# Editing a minibinder against a bacterial deaminase

The target is a CMP/dCMP-type deaminase domain-containing protein from Betaproteobacteria.

Target sequence: MESHMSTHETFMDRAMALATQAMNEGNRPAGCVIVKDGKIVGEGRNLVITETDPTAHGEVVAIRRTALDLGTVDLSSCTLYTSMEPCPMCCWAMIDSKIRRLVLGCRHAALNRKDIGTYSVETLVAMTGRPLEIVTGVRAAECEALRRSWPGWRAFQGEA

Starting binder: QTFRELILKVSDEDMERLVRLVAELEGISYGAAQDIVAYAAAGGPRYYKKLEDFKLKHKNDPELRAILRRAQ

Here is the predicted structure of the unmutated complex.
């Protein structure tokens, strides 16, 4: 993949910093930035434990903040960067907000996560018949290492 | 060794067994058990206490004893 000027990696590095912040606060290490016209227009980190909100995943937080700040429910001009592959809830939040481009770091499959069946972002997006541009390989090893540095990560490898 | 240190040493297979055992013995959902084990391992005070209380409450459970013995 050809490197763009400080763009994909720079934005993923910010998402990783947010993930680290979430972990240091006692949440899962997941961080997300939303980019429009080469600029970060919204940020989110996992706040599930600290805000007692089971839906406060980094992607949902970032989408809510971005839509509010931009004054629109239509984020089709935005790219979402996340350190951890979106779960089904977050993936559908991207669909509802019209986001058409996703850049992800760590895959659920890389962590041998079995409690979500055969889900991947691609499988859920295919249900809609709507294309989503998915960019991978951006800080993938670093995002995986960050996720594995969270001591709780292995609790999610078992089948439900 | 602290309970957290033991959890960090369990094998991948025993981690899965531990999560199932917490769900079974406490009568809670698998997802709730996952959270207790994960956040206790991560050092969250409330979750650490829950898992420590679980260990004491079920100290004679043969499967729990086996898991903890293997982690030492």
């Amino acid at each position: 993949m050809e490197s763009h000027m400080s763009t994909h990696e720079t934005f993923m590095d910010r998402a990783m910093a947010l993930a680290t912040q979430a972990m240091n606060e006692g949440n899962r290490p997941a961080g997300c930035v939303i980019v429009k016209d080469g600029k970060i227009v919204g940020e989110g980190r996992n706040l599930v434990i600290t805000e007692t909100d089971p839906t406060a995943h980094g992607e949902v937080v970032a989408i809510r903040r971005t839509a509010l700040d931009l004054g629109t429910v239509d984020l089709s001009s935005c790219t979402l960067y996340t350190s951890m592959e979106p779960c089904p809830m977050c993936c559908w939040a991207m669909i509802d907000s019209k986001i058409r481009r996703l850049v992800l770091g760590c895959r659920h499959a890389a962590l041998n996560r079995k409690d979500i069946g055969t889900y991947s972002v691609e499988t859920l997006v295919a249900m809609t018949g709507r294309p989503l541009e998915i960019v991978t390989g951006v800080r993938a090893a670093e995002c995986e290492a960050l996720r594995r540095s969270w001591p709780g990560w292995r609790a999610f490898q078992g089948e439900a | 060794q602290t309970f957290r240190e033991l959890i960090l040493k369990v094998s991948d297979e025993d981690m899965e067994r531990l999560v199932r055992l917490v769900a079974e013995l406490e009568g809670i959902s698998y997802g709730a058990a996952q959270d207790i084990v994960a956040y206790a391992a991560a050092g969250g005070p409330r979750y650490y206490k829950k898992l420590e209380d679980f260990k004491l409450k079920h100290k004679n459970d043969p499967e729990l004893r086996a898991i903890l013995r293997r982690a030492q």

All structures and outcomes here are computed, and none has been checked by experiment.

## Trial 1: A38V

In the starting design, our reference, A38 of helix 3 rests against the target's W150, G152 and F156. What A38V does, basically, is sharply reduce predicted binding. The model finds no convincing placement for the binder, probably because branched valine needs more room than this spot offers.

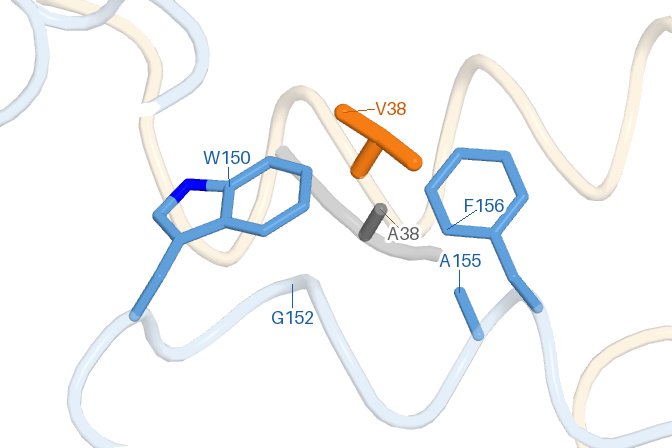
A38V beside the target's W150, G152, A155 and F156, with the old side chain gray, the new one orange and target residues blue. In every panel, a dashed line is a polar contact in that particular model; the text goes by what most predictions agree on, which may be fewer bonds.

## Trial 2: A38L and A42V

These edits enlarge A38 and, one turn along, A42, both of which touch the target's W150. Under this variant, interaction is predicted to be strongly disfavoured. The binding position becomes uncertain. Crowding is plausible, though either edit could be responsible.

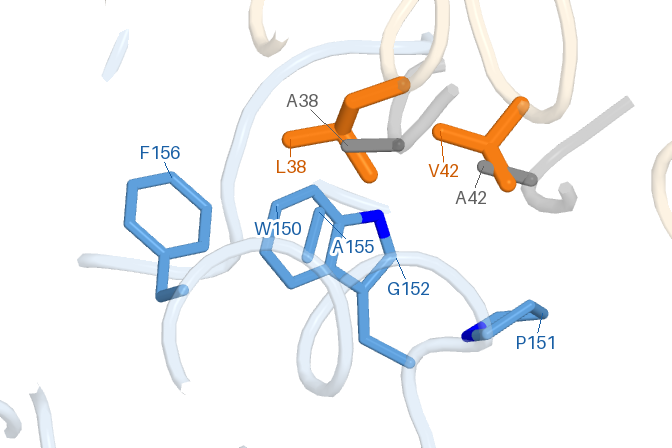
A38L and A42V with the target's W150, P151, G152, A155 and F156.

## Trial 3: V10I

The binder's loop residue V10 makes a backbone hydrogen bond to the target's R154. Here V10I keeps predicted binding about steady. Isoleucine preserves the bond, as expected when the side chain takes no part in it. The reference keeps valine.

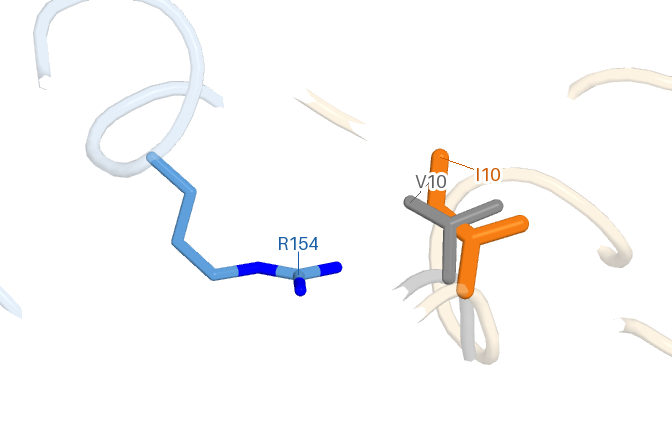
V10I next to the target's R154.

## Trial 4: I7T and A42S

I7, in helix 1, hydrogen-bonds through its backbone to the target's R154, while A42 meets the target's W150. What this pair does is reduce predicted binding. No reliable complex emerges. Both edits make a nonpolar side chain more polar, but their effects cannot be separated.

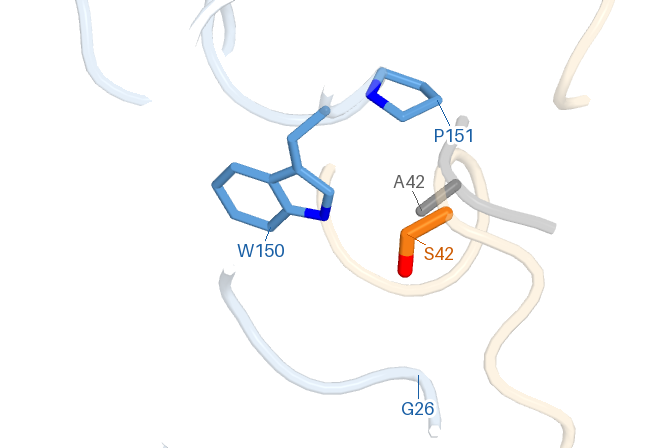
A42S near the target's G26, W150 and P151.

## Trial 5: I7D

This time I7, with its backbone bond to the target's R154, changes alone. Under I7D, interaction is predicted to be disfavoured, and the binder again has no dependable placement. A backbone contact does not explain this. Perhaps isoleucine helps hold helix 1 in place in a way aspartate cannot.

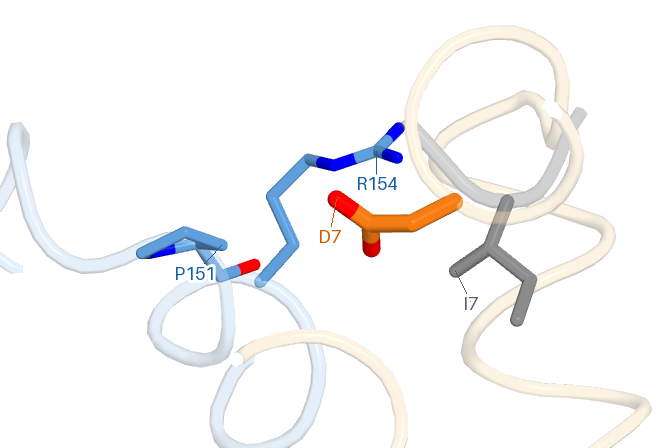
I7D with the target's P151 and R154.

## Trial 6: A38G and E52F

A38 lies against the target's W150, G152 and F156, whereas E52, in helix 4, has no lasting target contact. Here the pair raises predicted binding and becomes the reference.

G38 only grazes those residues and the target's A155, and F52 makes no stable contact. The binder's I7 loses its bond to R154, while Y30 and A41 ease away from the target's A160 and P151, respectively. Glycine may let helix 3 settle more comfortably, consistent with the trouble larger residues had, but F52 could also contribute.

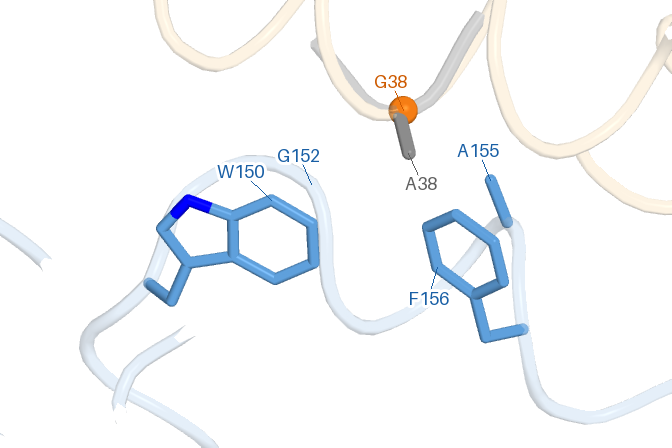
A38G facing the target's W150, G152, A155 and F156.

## Trial 7: R4E and Y30E

The binder's R4 has no regular target partner, while Y30, in helix 3, leans on the target's G158 and E159. What these edits do is greatly reduce predicted binding.

Neither glutamate holds a contact. The binder's D12 gains packing against the target's R154, but Q34 loses its hydrogen bond to the target's D115. Replacing a ring with a negative charge near E159 looks costly, though R4E may share the blame.

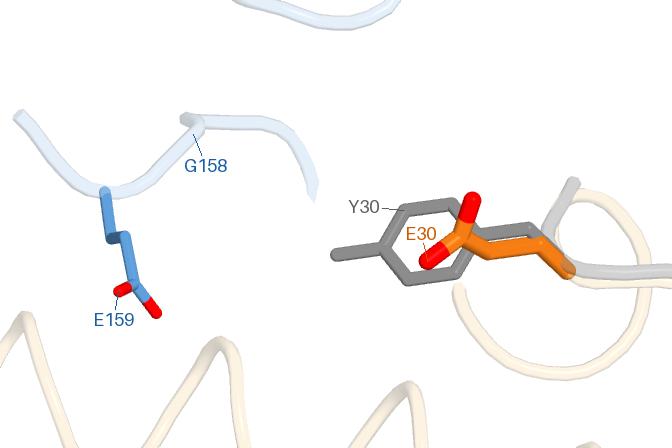
Y30E alongside the target's G158 and E159.

## Trial 8: R20Q and Y47L

R20, in helix 2, has no persistent target contact, and Y47, in helix 4, touches the target's I49. Under this variant, interaction is predicted to be disfavoured.

Q20 skims the target's E159, and L47 loses I49. The binder's Y30 picks up the target's A160, but Q34 again lets go of D115. Leucine's shorter reach may matter, as may removing a positive charge near E159.

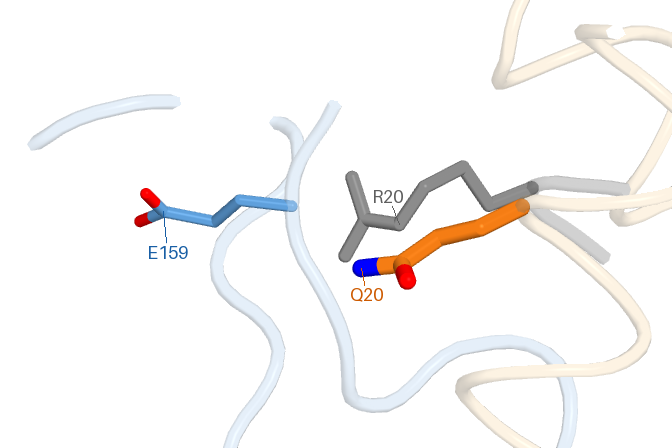
R20Q near the target's E159.

## Trial 9: A42I

The binder's A42 sits against the target's W150. Here A42I lowers predicted binding steeply, leaving no credible bound arrangement. Since this edit comes alone, it is the clearest sign that the space beside the tryptophan suits a small side chain.

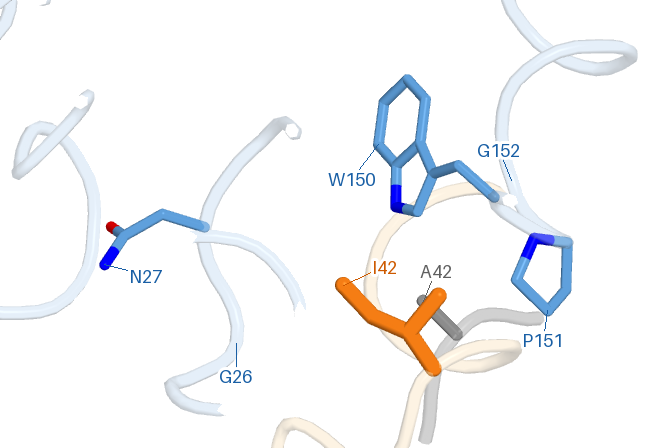
A42I among the target's G26, N27, W150, P151 and G152.

## Trial 10: L8F and Y30P

The binder's L8 makes a backbone hydrogen bond to the target's R154, and Y30 covers the target's G158 and E159. What the two edits do is reduce predicted binding.

F8 meets the target's P151 instead, P30 touches the target's A160, and the bond from the binder's Q34 to D115 disappears. These new contacts seem a poor trade, but neither edit is isolated.

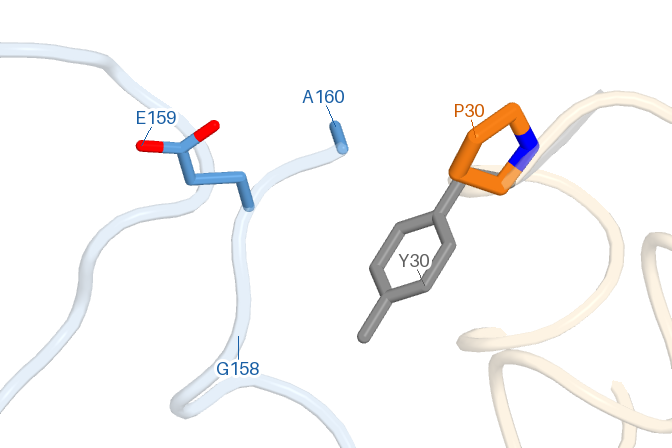
Y30P by the target's G158, E159 and A160.

## Trial 11: A41P

A41, in helix 3, only brushes the target's P151 and G152. Under A41P, interaction is predicted to be heavily disfavoured.

The new proline presses against the target's P151, as does the binder's L8, and Y39 gains the target's F156. However, the binder's D35 loses its salt bridge to the target's R28. Proline cannot donate a backbone hydrogen bond, so it may distort the helix enough to outweigh the added packing.

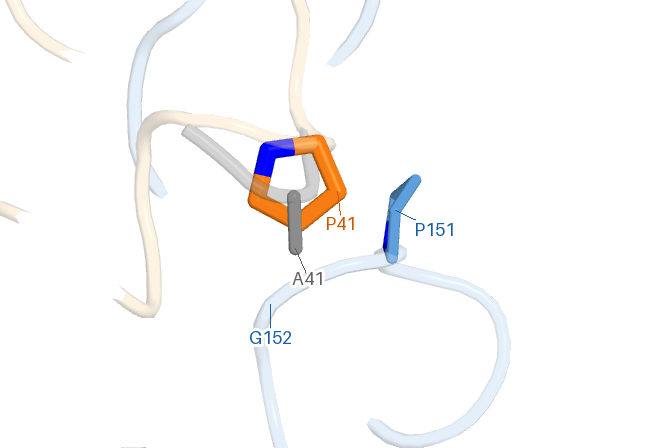
A41P opposite the target's P151 and G152.

## Trial 12: M15D

M15, in helix 2, lies along the target's R154. Here M15D lowers predicted binding drastically, and the model cannot settle on a complex. An acid near arginine sounds attractive, but arginine also has a nonpolar stem. Long, flexible methionine probably covers that stem in a way short, charged aspartate cannot.

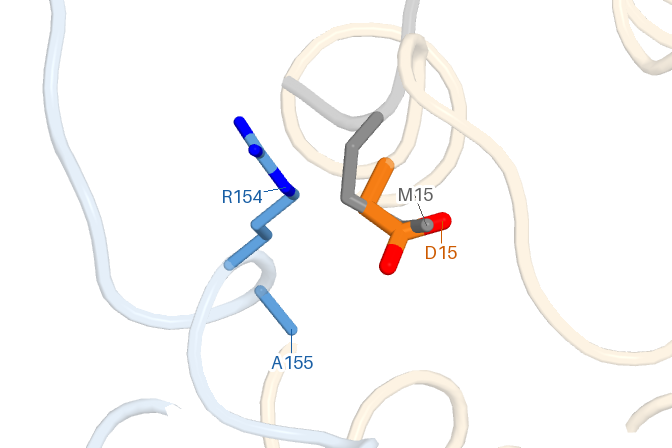
M15D with the target's R154 and A155.

## Trial 13: Y47V

The binder's Y47, which touches the target's I49, now changes alone. What Y47V does is reduce predicted binding. Valine loses I49, and the binder's D35 and Y39 lose their polar links to the target's R28. Like leucine earlier, valine may simply be too short to replace the ring.

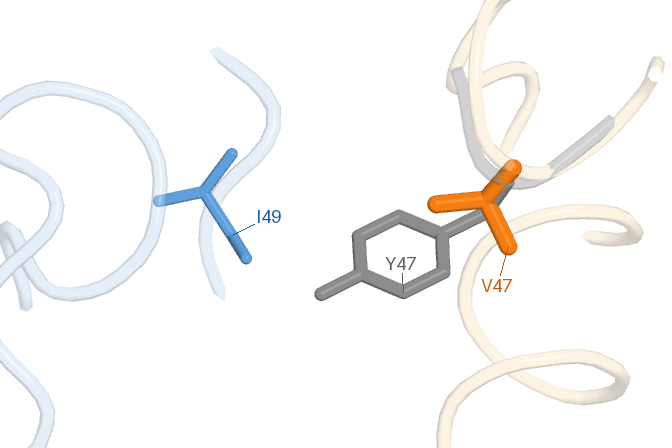
Y47V and the target's I49.

## Trial 14: Y39D

Y39, in helix 3, hydrogen-bonds to the target's R28 and nestles against R28, I49 and W150. Under Y39D, interaction is predicted to be strongly disfavoured, with no trustworthy placement. Aspartate could in principle pair with arginine, but it probably cannot replace a broad ring spanning this patch.

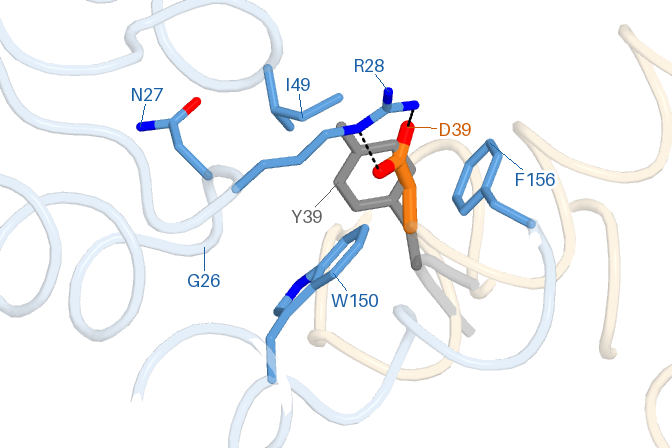
Y39D amid the target's G26, N27, R28, I49, W150 and F156.

## Trial 15: G44N

G44, in the loop between binder helices 3 and 4, has no consistent target contact. Here G44N raises predicted binding substantially and joins the reference.

N44 just reaches the target's I49, while the binder's D35 salt bridge and Y39 hydrogen bond to the target's R28 both vanish. These contacts do not explain the gain. Asparagine may steady the turn, since it tolerates some of glycine's unusual backbone shapes with less flexibility.

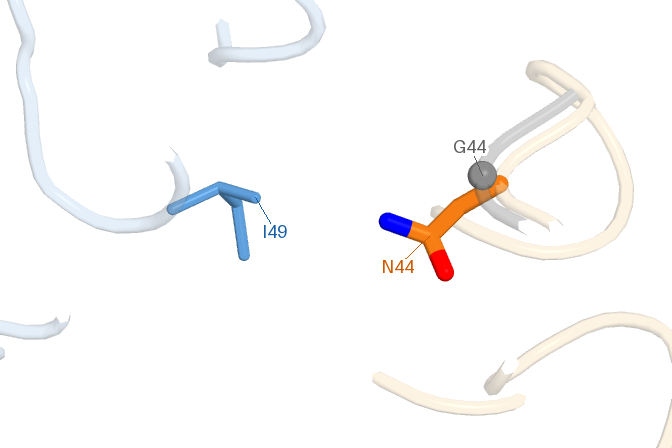
G44N close to the target's I49.

## Trial 16: L8Q and Q34H

The binder's L8 now touches the target's P151 as well as bonding to R154. Q34, in helix 3, hydrogen-bonds to the target's D115 and A155 backbone and rests on F156. What these edits do is greatly reduce predicted binding.

Q8 hardly meets its old partners. H34 touches D115 and F156 without the hydrogen bonds, and the binder's Y30 leaves the target's G158 and E159. Histidine may lack the geometry of glutamine's amide, though L8Q could matter as much.

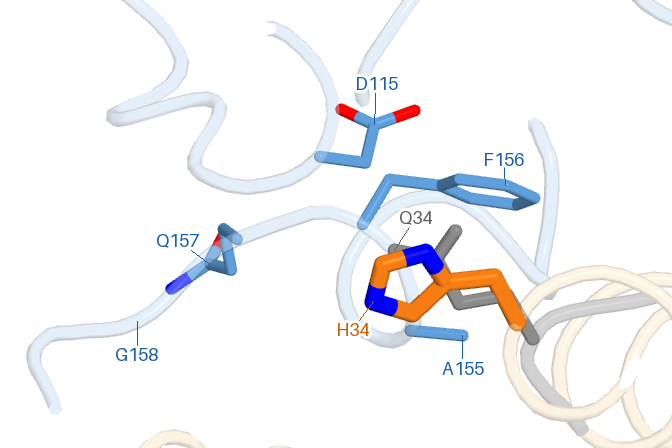
Q34H with the target's D115, A155, F156, Q157 and G158.

## Trial 17: D35S

The binder's D35, no longer paired with the target's R28, only grazes F156. Under D35S, interaction is predicted to be markedly disfavoured.

Serine grazes F156 too, but the binder's E16 loses the target's G158, and Y30 loses both G158 and E159. The local contacts offer no explanation, so aspartate may help position the binder indirectly.

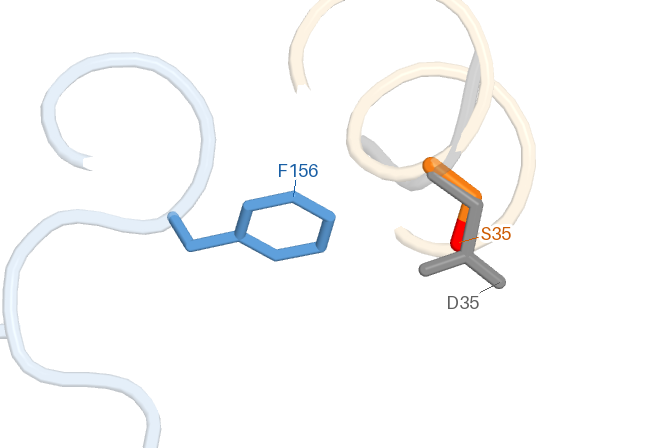
D35S beside the target's F156.

## Trial 18: I28V

I28 sits in a binder loop with no sustained target contact. Here I28V keeps predicted binding roughly steady. Valine also stays clear of the target, and such a small trim probably disturbs little. The edit is not carried forward.

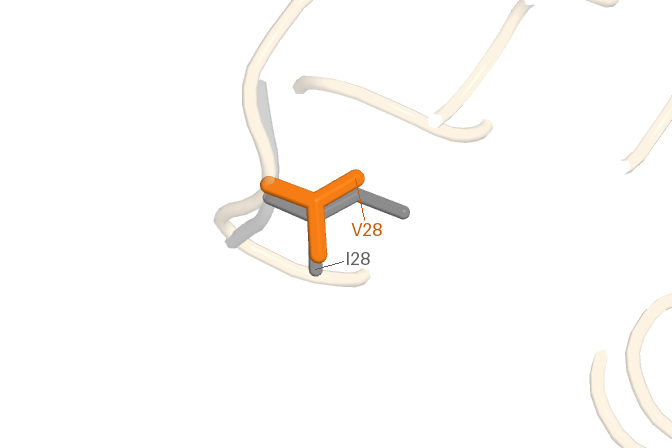
I28V, with no target residue near enough to draw.

## Trial 19: R4Q

The binder's R4 now lightly touches the target's P151. What R4Q does, basically, is leave predicted binding about as it was. Glutamine drops that faint contact, which suggests it contributes little. The reference keeps arginine.

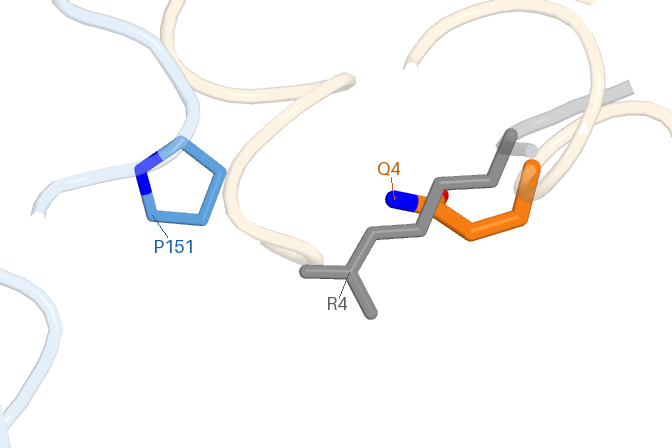
R4Q near the target's P151.

## The resulting design

The best design comes from trial 15 and carries A38G, G44N and E52F. Its modelled interface is confident, and its predicted binding is far better than that of the start.

Final binder: QTFRELILKVSDEDMERLVRLVAELEGISYGAAQDIVGYAAAGNPRYYKKLFDFKLKHKNDPELRAILRRAQ

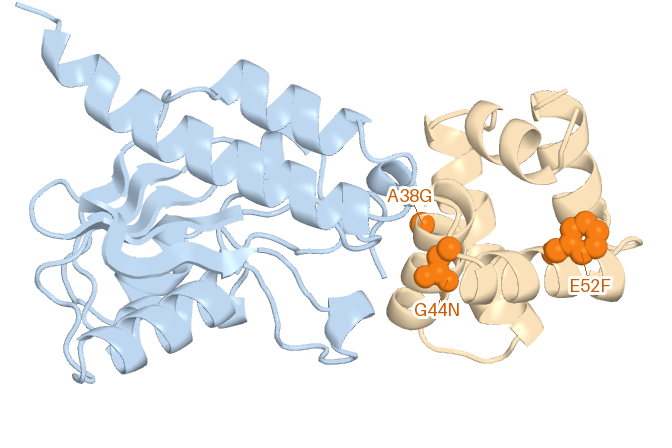
The whole final complex, with the target pale blue, the binder pale orange and side chains that differ from the start as orange spheres.

## What this target wants

The predictions favour a binder that holds the target's stretch from W150 to E159. The target's R154 takes backbone hydrogen bonds from binder positions 8 and 10, a salt bridge from D12 and nonpolar cover from M15. The binder's V19 and V37 rest on the target's A155, and E16 pairs with the target's K114.

On binder helix 3, the models favour small residues at 38 and 42, with glycine and alanine in the best design. They favour tyrosine at 39 against the target's R28, I49 and W150. Variants that replace the binder's Y30 or Q34 also fare worse, though always with a second edit, so the ring at 30 and the amide bonding to the target's D115 are worth keeping.

Residues with little direct contact matter too: the predictions prefer asparagine at binder position 44, aspartate at 35 and tyrosine at 47. They argue against bulk at 38 or 42, proline at 41, and aspartate at 7, 15 or 39, even where a target arginine lies close by.